The surface this binder covers is a groove-like stretch of helices and connecting loops, rich in tryptophan and histidine, with backbone groups exposed where the loops meet the helices. It belongs to tetratricopeptide repeat protein 38 from Strongyloidea, perhaps only one domain of it. Repeats of this family are pairs of helices that often serve as docking surfaces for other proteins.

The target sequence is: MWAFGLEECEQYDQAEKEAVKALNLNRFDCWATHARAHCMLMQGRMDEGINFMESTVEEWSPGWIIATHNYWHNTLFYIEKGDYETPLTIFDNEVCRRANKNNHSVLEMADAASLLWRLELEGVDVGDR

The 74-residue minibinder began as: SEEEYRAEYRRDLNEQERILEEAFKAFARGEDLQEVLGRKMKDKSPSFKAKVLHVAPEYEAIMRELMRLFGERQ

Computed backbone of the complex, before any changes:
């Protein structure tokens, strides 16, 4: 059974409370970081999402696939605020760099391509990326 | 100890990420994602599985959108 199905039937507030509990036990828990970021995104709390992701980056960025995905989530907060330059910087410095370093991991490449597509939908010239 | 807890967390994380990558490679080739994940996690604890299953639908949605847009056959 997909864990997503059960959590979709509950309030995002409860899912966030569980993520915060997990982070209180282990500040390096990138799964809990992702879960909390997702709640903030779905609730439209973009400034809070950015502050949370950037204040915790040292704890989750040493990971692999999930670290790239957490960077991807942070770019979505910026996009929703109409900032299209910061996402490109994050793409170049982290999302794309990590995908290339890790032999084009299918999931890291998916995050990279998804980010560029979202920017193109907003009318952004992504250049030779 | 906290050191032992964090080491166990990191070992589980490494395995969870490997399972995700391999499962989504299989998904891209046309296999059923739920069946692949079930096989790869048959011996794993509920707590281990919950983390993988929590994030997997988001990756599935991303990959399905990309496959539709680029017309890849998988």
């Amino acid at each position: 059974m997909w864990a997503f199905g059960l959590e979709e039937c509950e309030q995002y507030d409860q899912a966030e409370k569980e993520a915060v509990k997990a982070l209180n036990l282990n500040r390096f828990d990138c799964w809990a970081t992702h879960a909390r970021a997702h709640c903030m995104l779905m609730q439209g709390r973009m400034d809070e999402g950015i502050n949370f992701m950037e204040s915790t980056v040292e704890e989750w960025s040493p990971g692999w696939i999930i670290a790239t995905h957490n960077y991807w989530h942070n770019t979505l907060f910026y996009i929703e605020k109409g900032d299209y330059e910061t996402p490109l910087t994050i793409f170049d410095n982290e999302v794309c760099r990590r995908a290339n370093k890790n032999n084009h991991s299918v999931l890291e490449m998916a995050d990279a391509a998804s980010l560029l597509w979202r920017l193109e939908l907003e009318g952004v010239d992504v250049g030779d990326r | 100890s906290e050191e032992e807890y964090r080491a166990e967390y990191r070992r589980d994380l490494n395995e969870q990420e490997r399972i995700l990558e391999e499962a989504f490679k299989a998904f891209a080739r046309g296999e059923d994602l739920q069946e692949v994940l079930g096989r790869k996690m048959k011996d794993k604890s509920p707590s281990f599985k919950a983390k993988v299953l929590h994030v997997a639908p988001e990756y599935e949605a991303i990959m399905r959108e990309l496959m539709r847009l680029f017309g890849e056959r998988q």

Two binder helices made nearly all the contacts. On the first, Tyr9 met the target's Phe28 and Asp29, Leu13 and Gln16 met its Trp31, and Glu17 and Glu21 hydrogen-bonded to its backbone around Trp64 to Ile66 and at Val106 and Leu107. On the third, Glu58 hydrogen-bonded to the target's His34, His69 and His73, while Tyr59, Ile62 and Leu66 packed nearby. Every structure and outcome below was computed, not measured: likely, but unverified.

The first candidate carried L69V, in the loop after the third helix. With it, the binder was probably a stronger binder than the parent sequence, so the swap was kept. Leu69 had packed on the target's Trp117, and Val69 did the same. Both side chains are greasy and differ mainly in size; the contacts don't show why the smaller one ranked higher.

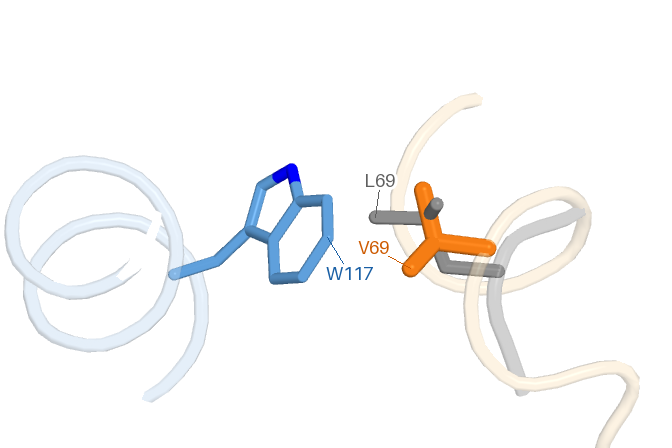
L69V beside the target's Trp117, with the old side chain in gray, the new one in orange and the target in blue. Only one of the repeated predictions is pictured each time, with dashes for its possible hydrogen bonds; a bond that most other predictions lack is treated as absent in the text.

The next candidate combined Q16M, E17Q and E58D. Its predicted affinity showed a loss, and the parent sequence stood. Met16 still packed on the target's Trp31 but gave up the hydrogen bond to it. Gln17 kept all of Glu17's contacts with Trp64, Ile65 and Ile66. Asp58 held His34 and His69 but no longer reached His73, perhaps because its side chain is shorter. The three swaps can't be separated.

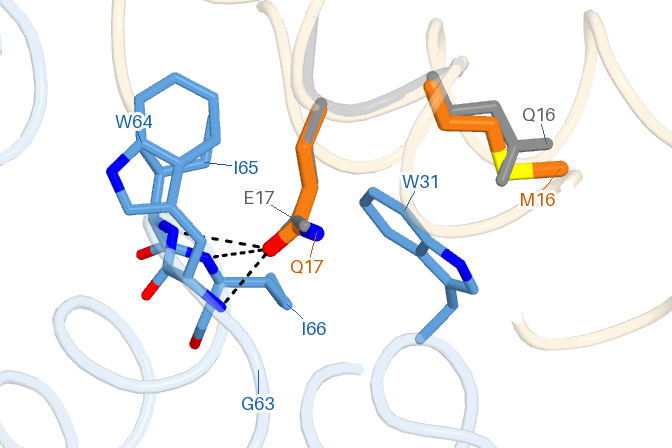
Q16M and E17Q near the target's Trp31, Trp64, Ile65 and Ile66.

Y5Q, E17K and E21P came together on the first helix. By prediction, the trio severely compromised affinity for the target, and it was dropped. Gln5 still touched the target's Asn26 and hydrogen-bonded to the backbone of Leu25. Lys17, however, kept only a trace of contact with Trp64, and Pro21 little more with Ser105 and Val106. The likeliest reason is the loss of both glutamates' hydrogen bonds, though no single swap can be blamed.

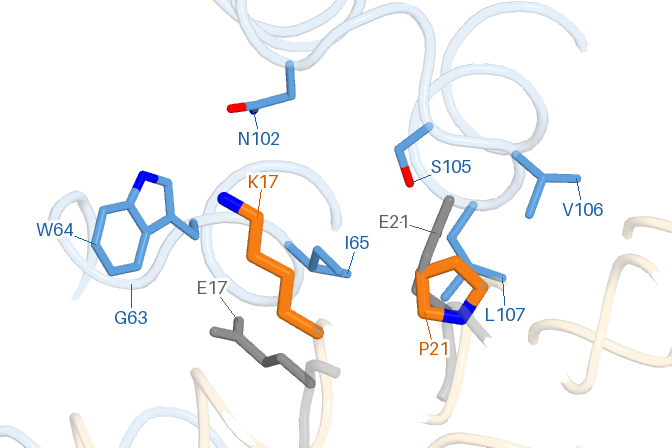
E17K and E21P near the target's Trp64, Ile65, Ser105, Val106 and Leu107.

Another candidate joined E17A, E21D and V55I. The model expected these to leave the binder's hold on the target much looser than the parent sequence's, which was retained. Ala17 still packed on the target's Trp64 and Ile65 but could make none of Glu17's backbone hydrogen bonds. Asp21 kept its bonds to Ser105, Val106 and Leu107, and Ile55 packed on Trp31 and His34 as Val55 had. The missing bonds at position 17 may explain the drop, but the set doesn't prove it.

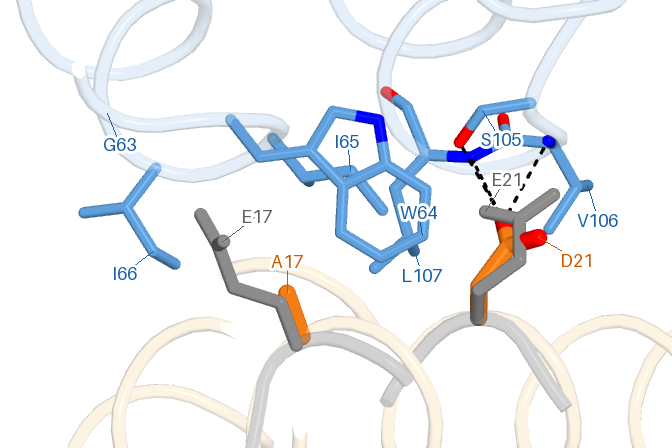
E17A and E21D near the target's Trp64, Ile65, Ser105, Val106 and Leu107.

Then came E17V with E21S, a pair classed by prediction as strongly affinity-reducing and not carried forward. Val17 packed on the target's Trp64 and Ile65 without hydrogen bonds. Ser21 only grazed Ile65, Val106 and Leu107, and lost the bond to Ser105. Valine is nonpolar and serine is short, so neither seems able to replace a glutamate here.

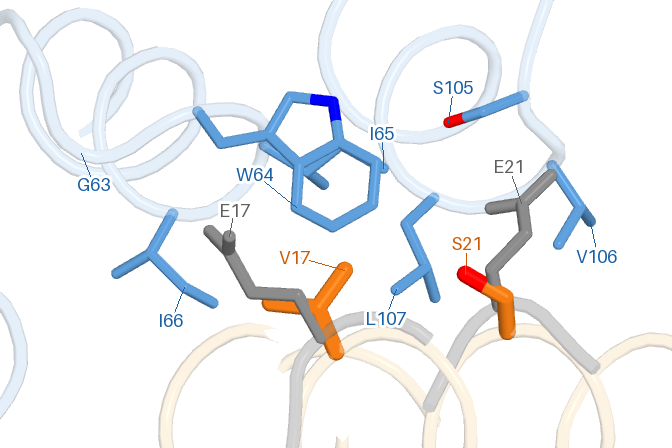
E17V and E21S near the target's Trp64, Ile65, Ser105, Val106 and Leu107.

For the candidate with Y5T, K25Q and I62M, binding was expected to be stronger than the parent sequence's, and all three swaps were adopted. Thr5 gave up Tyr5's packing on the target's Leu25 and Asn26. Gln25 stayed against Val106, as Lys25 had. Met62, on the third helix, kept Ile62's contacts with Trp72 and Ala110 and added Asp111 and Ser114. That wider reach of a longer, flexible side chain is a plausible source of the gain, but the other two swaps may have contributed.

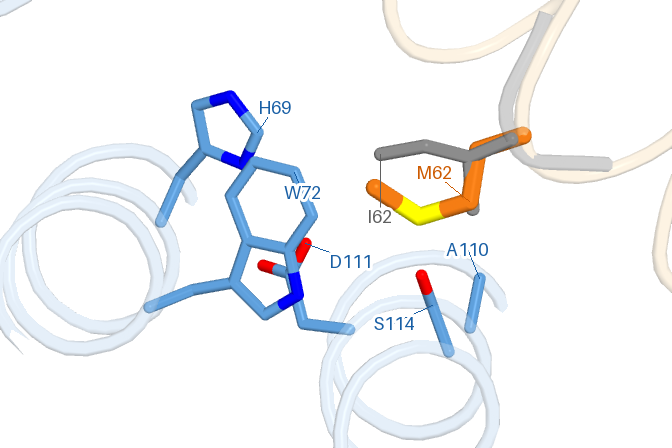
I62M near the target's Trp72, Ala110, Asp111 and Ser114.

Y9Q and E21K were tried next on the first helix. Carrying them, the binder was probably a far weaker binder than the parent sequence, which remained in place. Gln9 hydrogen-bonded to the target's Asn26 but lost Tyr9's contacts with Phe28, Asp29 and Cys30. Lys21 kept its packing on Trp64 and lost every hydrogen bond Glu21 had made. An aromatic ring and a negative charge disappeared together, so their costs can't be told apart.

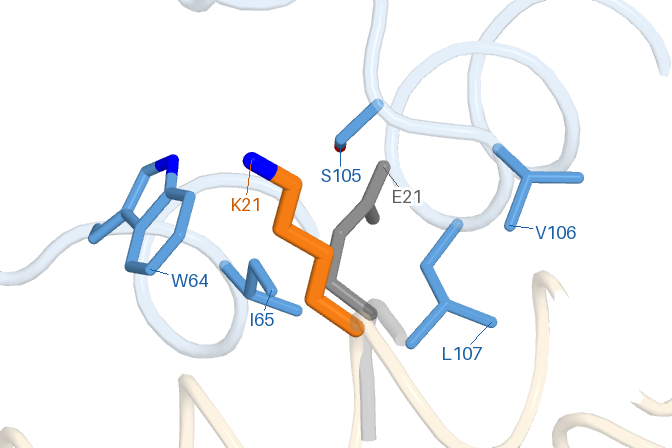
E21K near the target's Trp64, Ser105, Val106 and Leu107.

T5Y, tested alone, put the original tyrosine back at position 5. Its predicted affinity showed a loss, and Thr5 stayed. Tyr5 again packed on the target's Asn26, and binder Glu17 regained packing on Ile66. More contact came with a poorer ranking, which the contacts don't explain. The result does suggest that Y5T had helped the earlier trio.

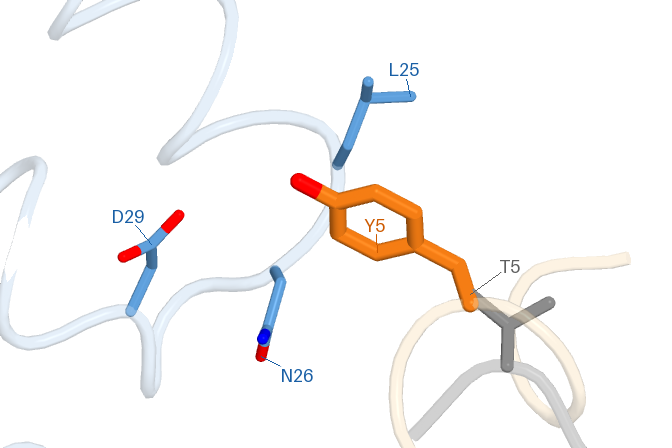
T5Y near the target's Leu25, Asn26 and Asp29.

Y9F was paired with F70P, the latter in the loop after the third helix. Together they were predicted to boost affinity for the target, and both entered the parent sequence. Phe9 lost Tyr9's hydrogen bonds to the backbone of Phe28 and Cys30, but kept its packing on Phe28 and Asp29 and added Trp31. Phe70 had only grazed Trp117, and Pro70 made no steady contact. A less polar ring may suit this aromatic patch better, though the pairing leaves that open.

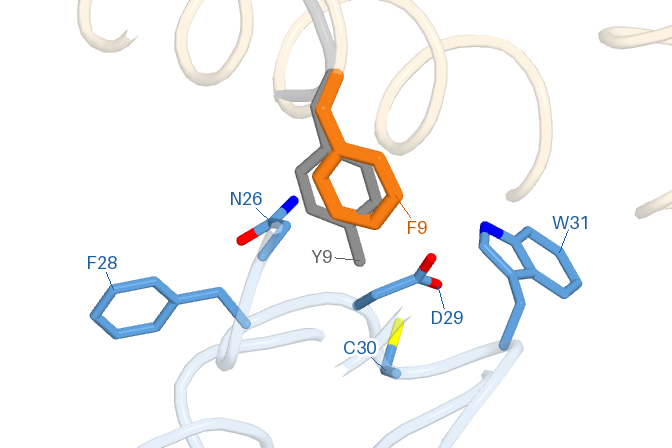
Y9F near the target's Phe28, Asp29, Cys30 and Trp31.

F24A stripped a large ring from the first helix. The model expected it to leave the binder's hold on the target about as it was, so the parent sequence was unchanged. Phe24 had packed on the target's Leu107; Ala24 touched both Val106 and Leu107, and binder Met63 moved onto Leu107. Those contacts may have made up for the lost bulk.

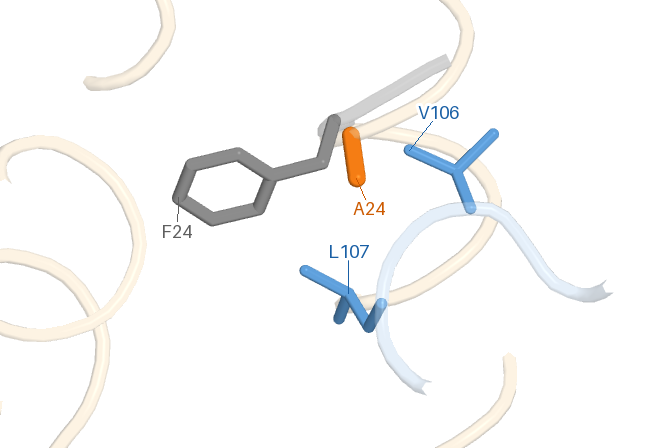
F24A near the target's Val106 and Leu107.

F9K, a single swap, was classed by prediction as strongly affinity-reducing, and Phe9 was kept. The model could not place Lys9 reliably against the target, so its new contacts are unknown. What it replaced was a ring packed on Phe28, Asp29 and Trp31, and a charged, flexible chain is probably a poor substitute between those aromatics.

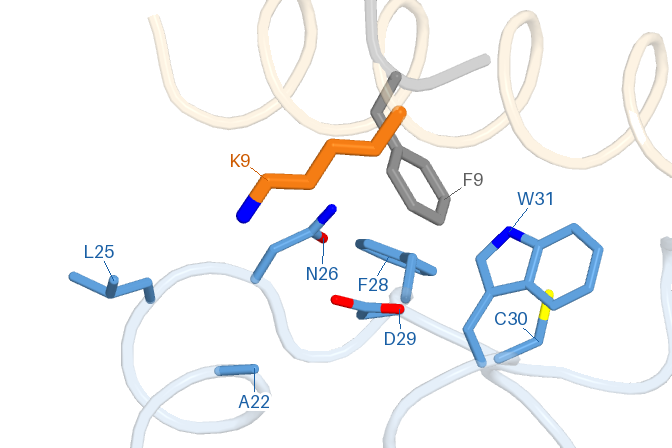
F9K, laid onto the parent sequence's pose, near the target's Phe28, Asp29 and Trp31.

For the candidate with R6Y, F9Y and L66Q, binding was expected to be far weaker than the parent sequence's, and none of the swaps was kept. Again the model gave no dependable placement. Before the change, Arg6 had packed on the target's Phe28, Phe9 on Phe28, Asp29 and Trp31, and Leu66 on Ala110 and Ala113. Putting polar glutamine against those alanines is a reasonable suspect, but the swaps weren't separated.

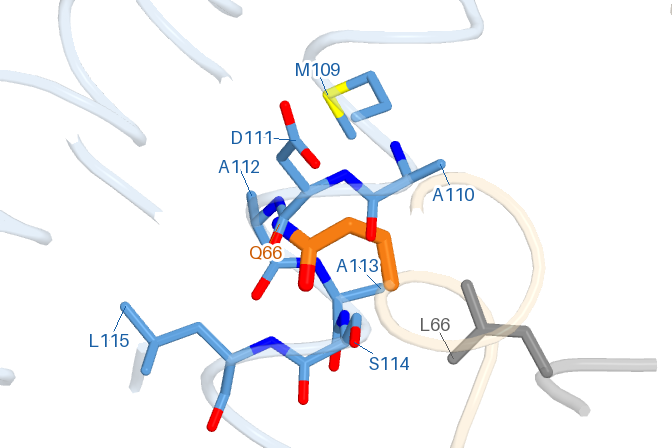
L66Q, laid onto the parent sequence's pose, near the target's Ala110 and Ala113.

E21D, now alone, shortened one acidic side chain. The binder was probably no different a binder from the parent sequence, which stood. Asp21 kept Trp64 and Ser105, including the hydrogen bond to Ser105, but lost those to the backbone of Val106 and Leu107. Keeping the negative charge may have been enough. By inference, E21D was not the main fault in its earlier trio.

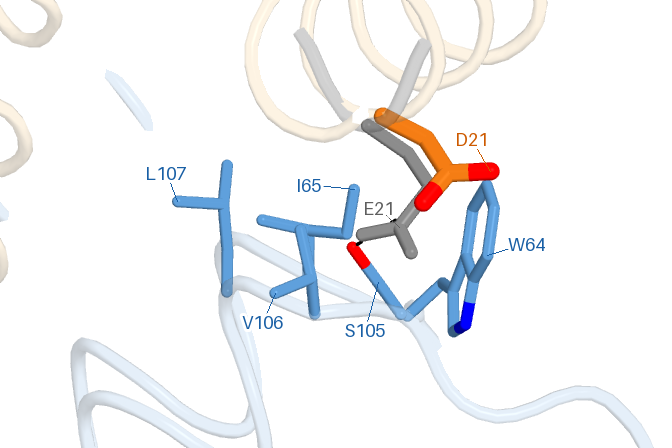
E21D near the target's Trp64, Ser105, Val106 and Leu107.

F9Y returned with K51Q and R68A. Predicted affinity showed a loss, and the parent sequence was retained. Tyr9 regained hydrogen bonds to the backbone of Phe28 and Cys30 but lost its packing on Trp31. Gln51 still packed on Trp31, and position 68 touched nothing before or after. The result agrees with a preference for phenylalanine at position 9, without isolating it.

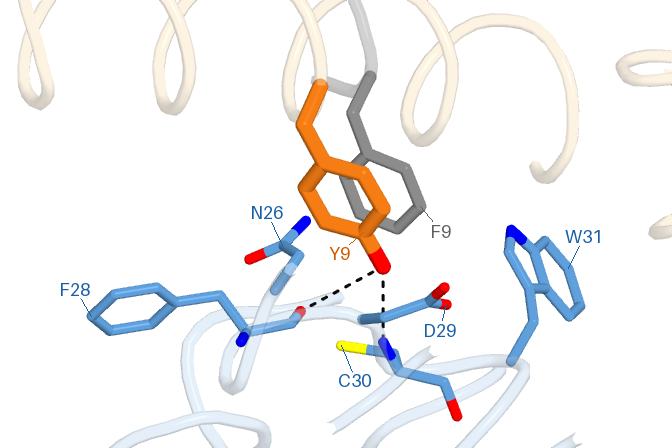
F9Y near the target's Phe28, Asp29, Cys30 and Trp31.

L13M, E17F and E58I replaced three contact residues. By prediction, they severely compromised affinity for the target and were set aside. Met13 kept Cys30 but lost Trp31. Phe17 packed widely, from Trp31 to Leu107, yet made no hydrogen bonds, and Ile58 lost all of Glu58's bonds to the three histidines. Added greasy contact apparently didn't repay the lost polar ones.

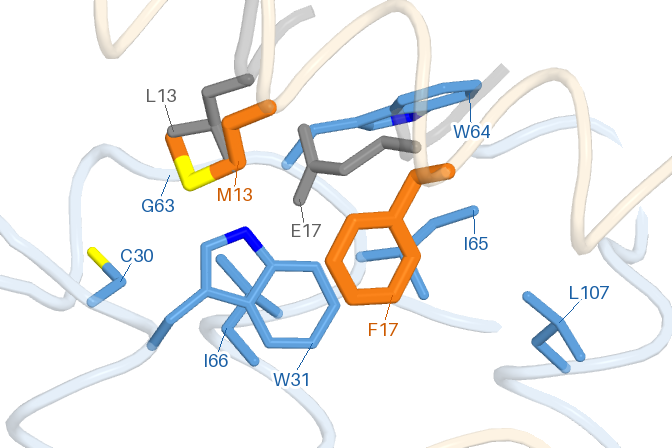
L13M and E17F near the target's Cys30, Trp31, Trp64, Ile65 and Ile66.

L13Y and Q25Y brought two rings to the first helix. The model expected them to leave the binder's hold on the target far looser, so neither was kept. It found no trustworthy placement for the pair. Leu13 had packed on Cys30 and Trp31, and Gln25 on Val106; a bulky tyrosine may not fit at one or both places.

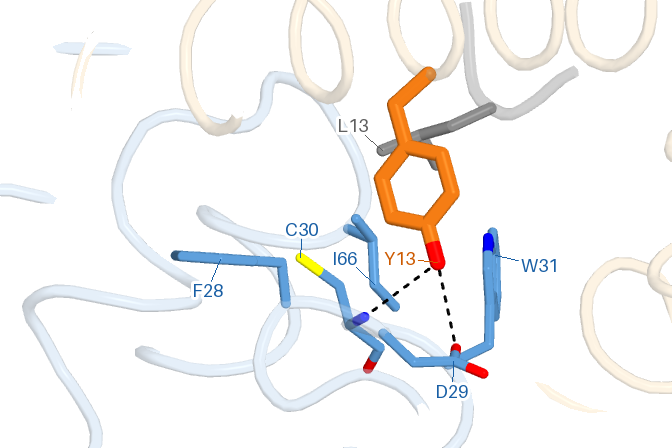
L13Y near the target's Cys30 and Trp31.

Y59W enlarged a ring on the third helix. It was classed by prediction as affinity-neutral, and Tyr59 remained. Trp59 kept the packing on Ile65, His69 and Leu107 and added hydrogen bonds to His69 and Asp111. Why those brought no gain isn't clear from the contacts.

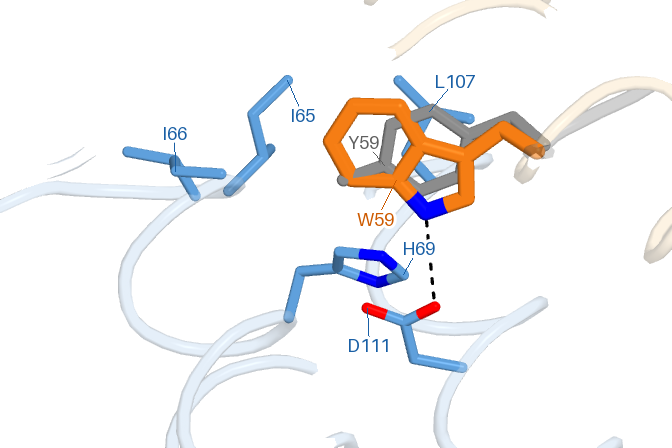
Y59W near the target's Ile65, His69, Leu107 and Asp111.

The best design overall was therefore the parent sequence set by Y9F and F70P, which also carried Y5T, K25Q, I62M and L69V. It was predicted to bind far better than the starting design.

The final sequence is: SEEETRAEFRRDLNEQERILEEAFQAFARGEDLQEVLGRKMKDKSPSFKAKVLHVAPEYEAMMRELMRVPGERQ

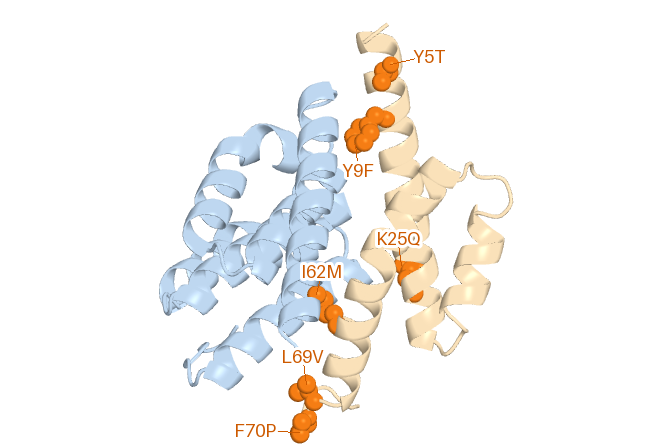
The whole final complex, with the target in pale blue, the binder in pale orange and the side chains changed from the start as orange spheres.

For this target, the predictions favor a first helix that mixes greasy and acidic side chains. Position 9 wants an aromatic, with phenylalanine the best supported; lysine alone was very costly. Leucine is the safer choice at 13, since methionine and tyrosine appeared only in losing sets. Glutamate is the choice at 17: every replacement came in a losing set, and the greasy ones gave up its backbone hydrogen bonds. Position 21 should stay acidic, and aspartate served about as well as glutamate. Position 5 does better with threonine than tyrosine, and 24 tolerates alanine.

On the third helix, the predictions favor glutamate at 58 to meet the histidines, a tyrosine or tryptophan at 59, and leucine at 66 against the alanines. Methionine at 62 looks useful but was never tested alone. In the loop, valine at 69 was preferred to leucine. What to avoid above all is a positive charge at 9, and probably also at 17 or 21, or trading the glutamates' hydrogen bonds for more greasy surface.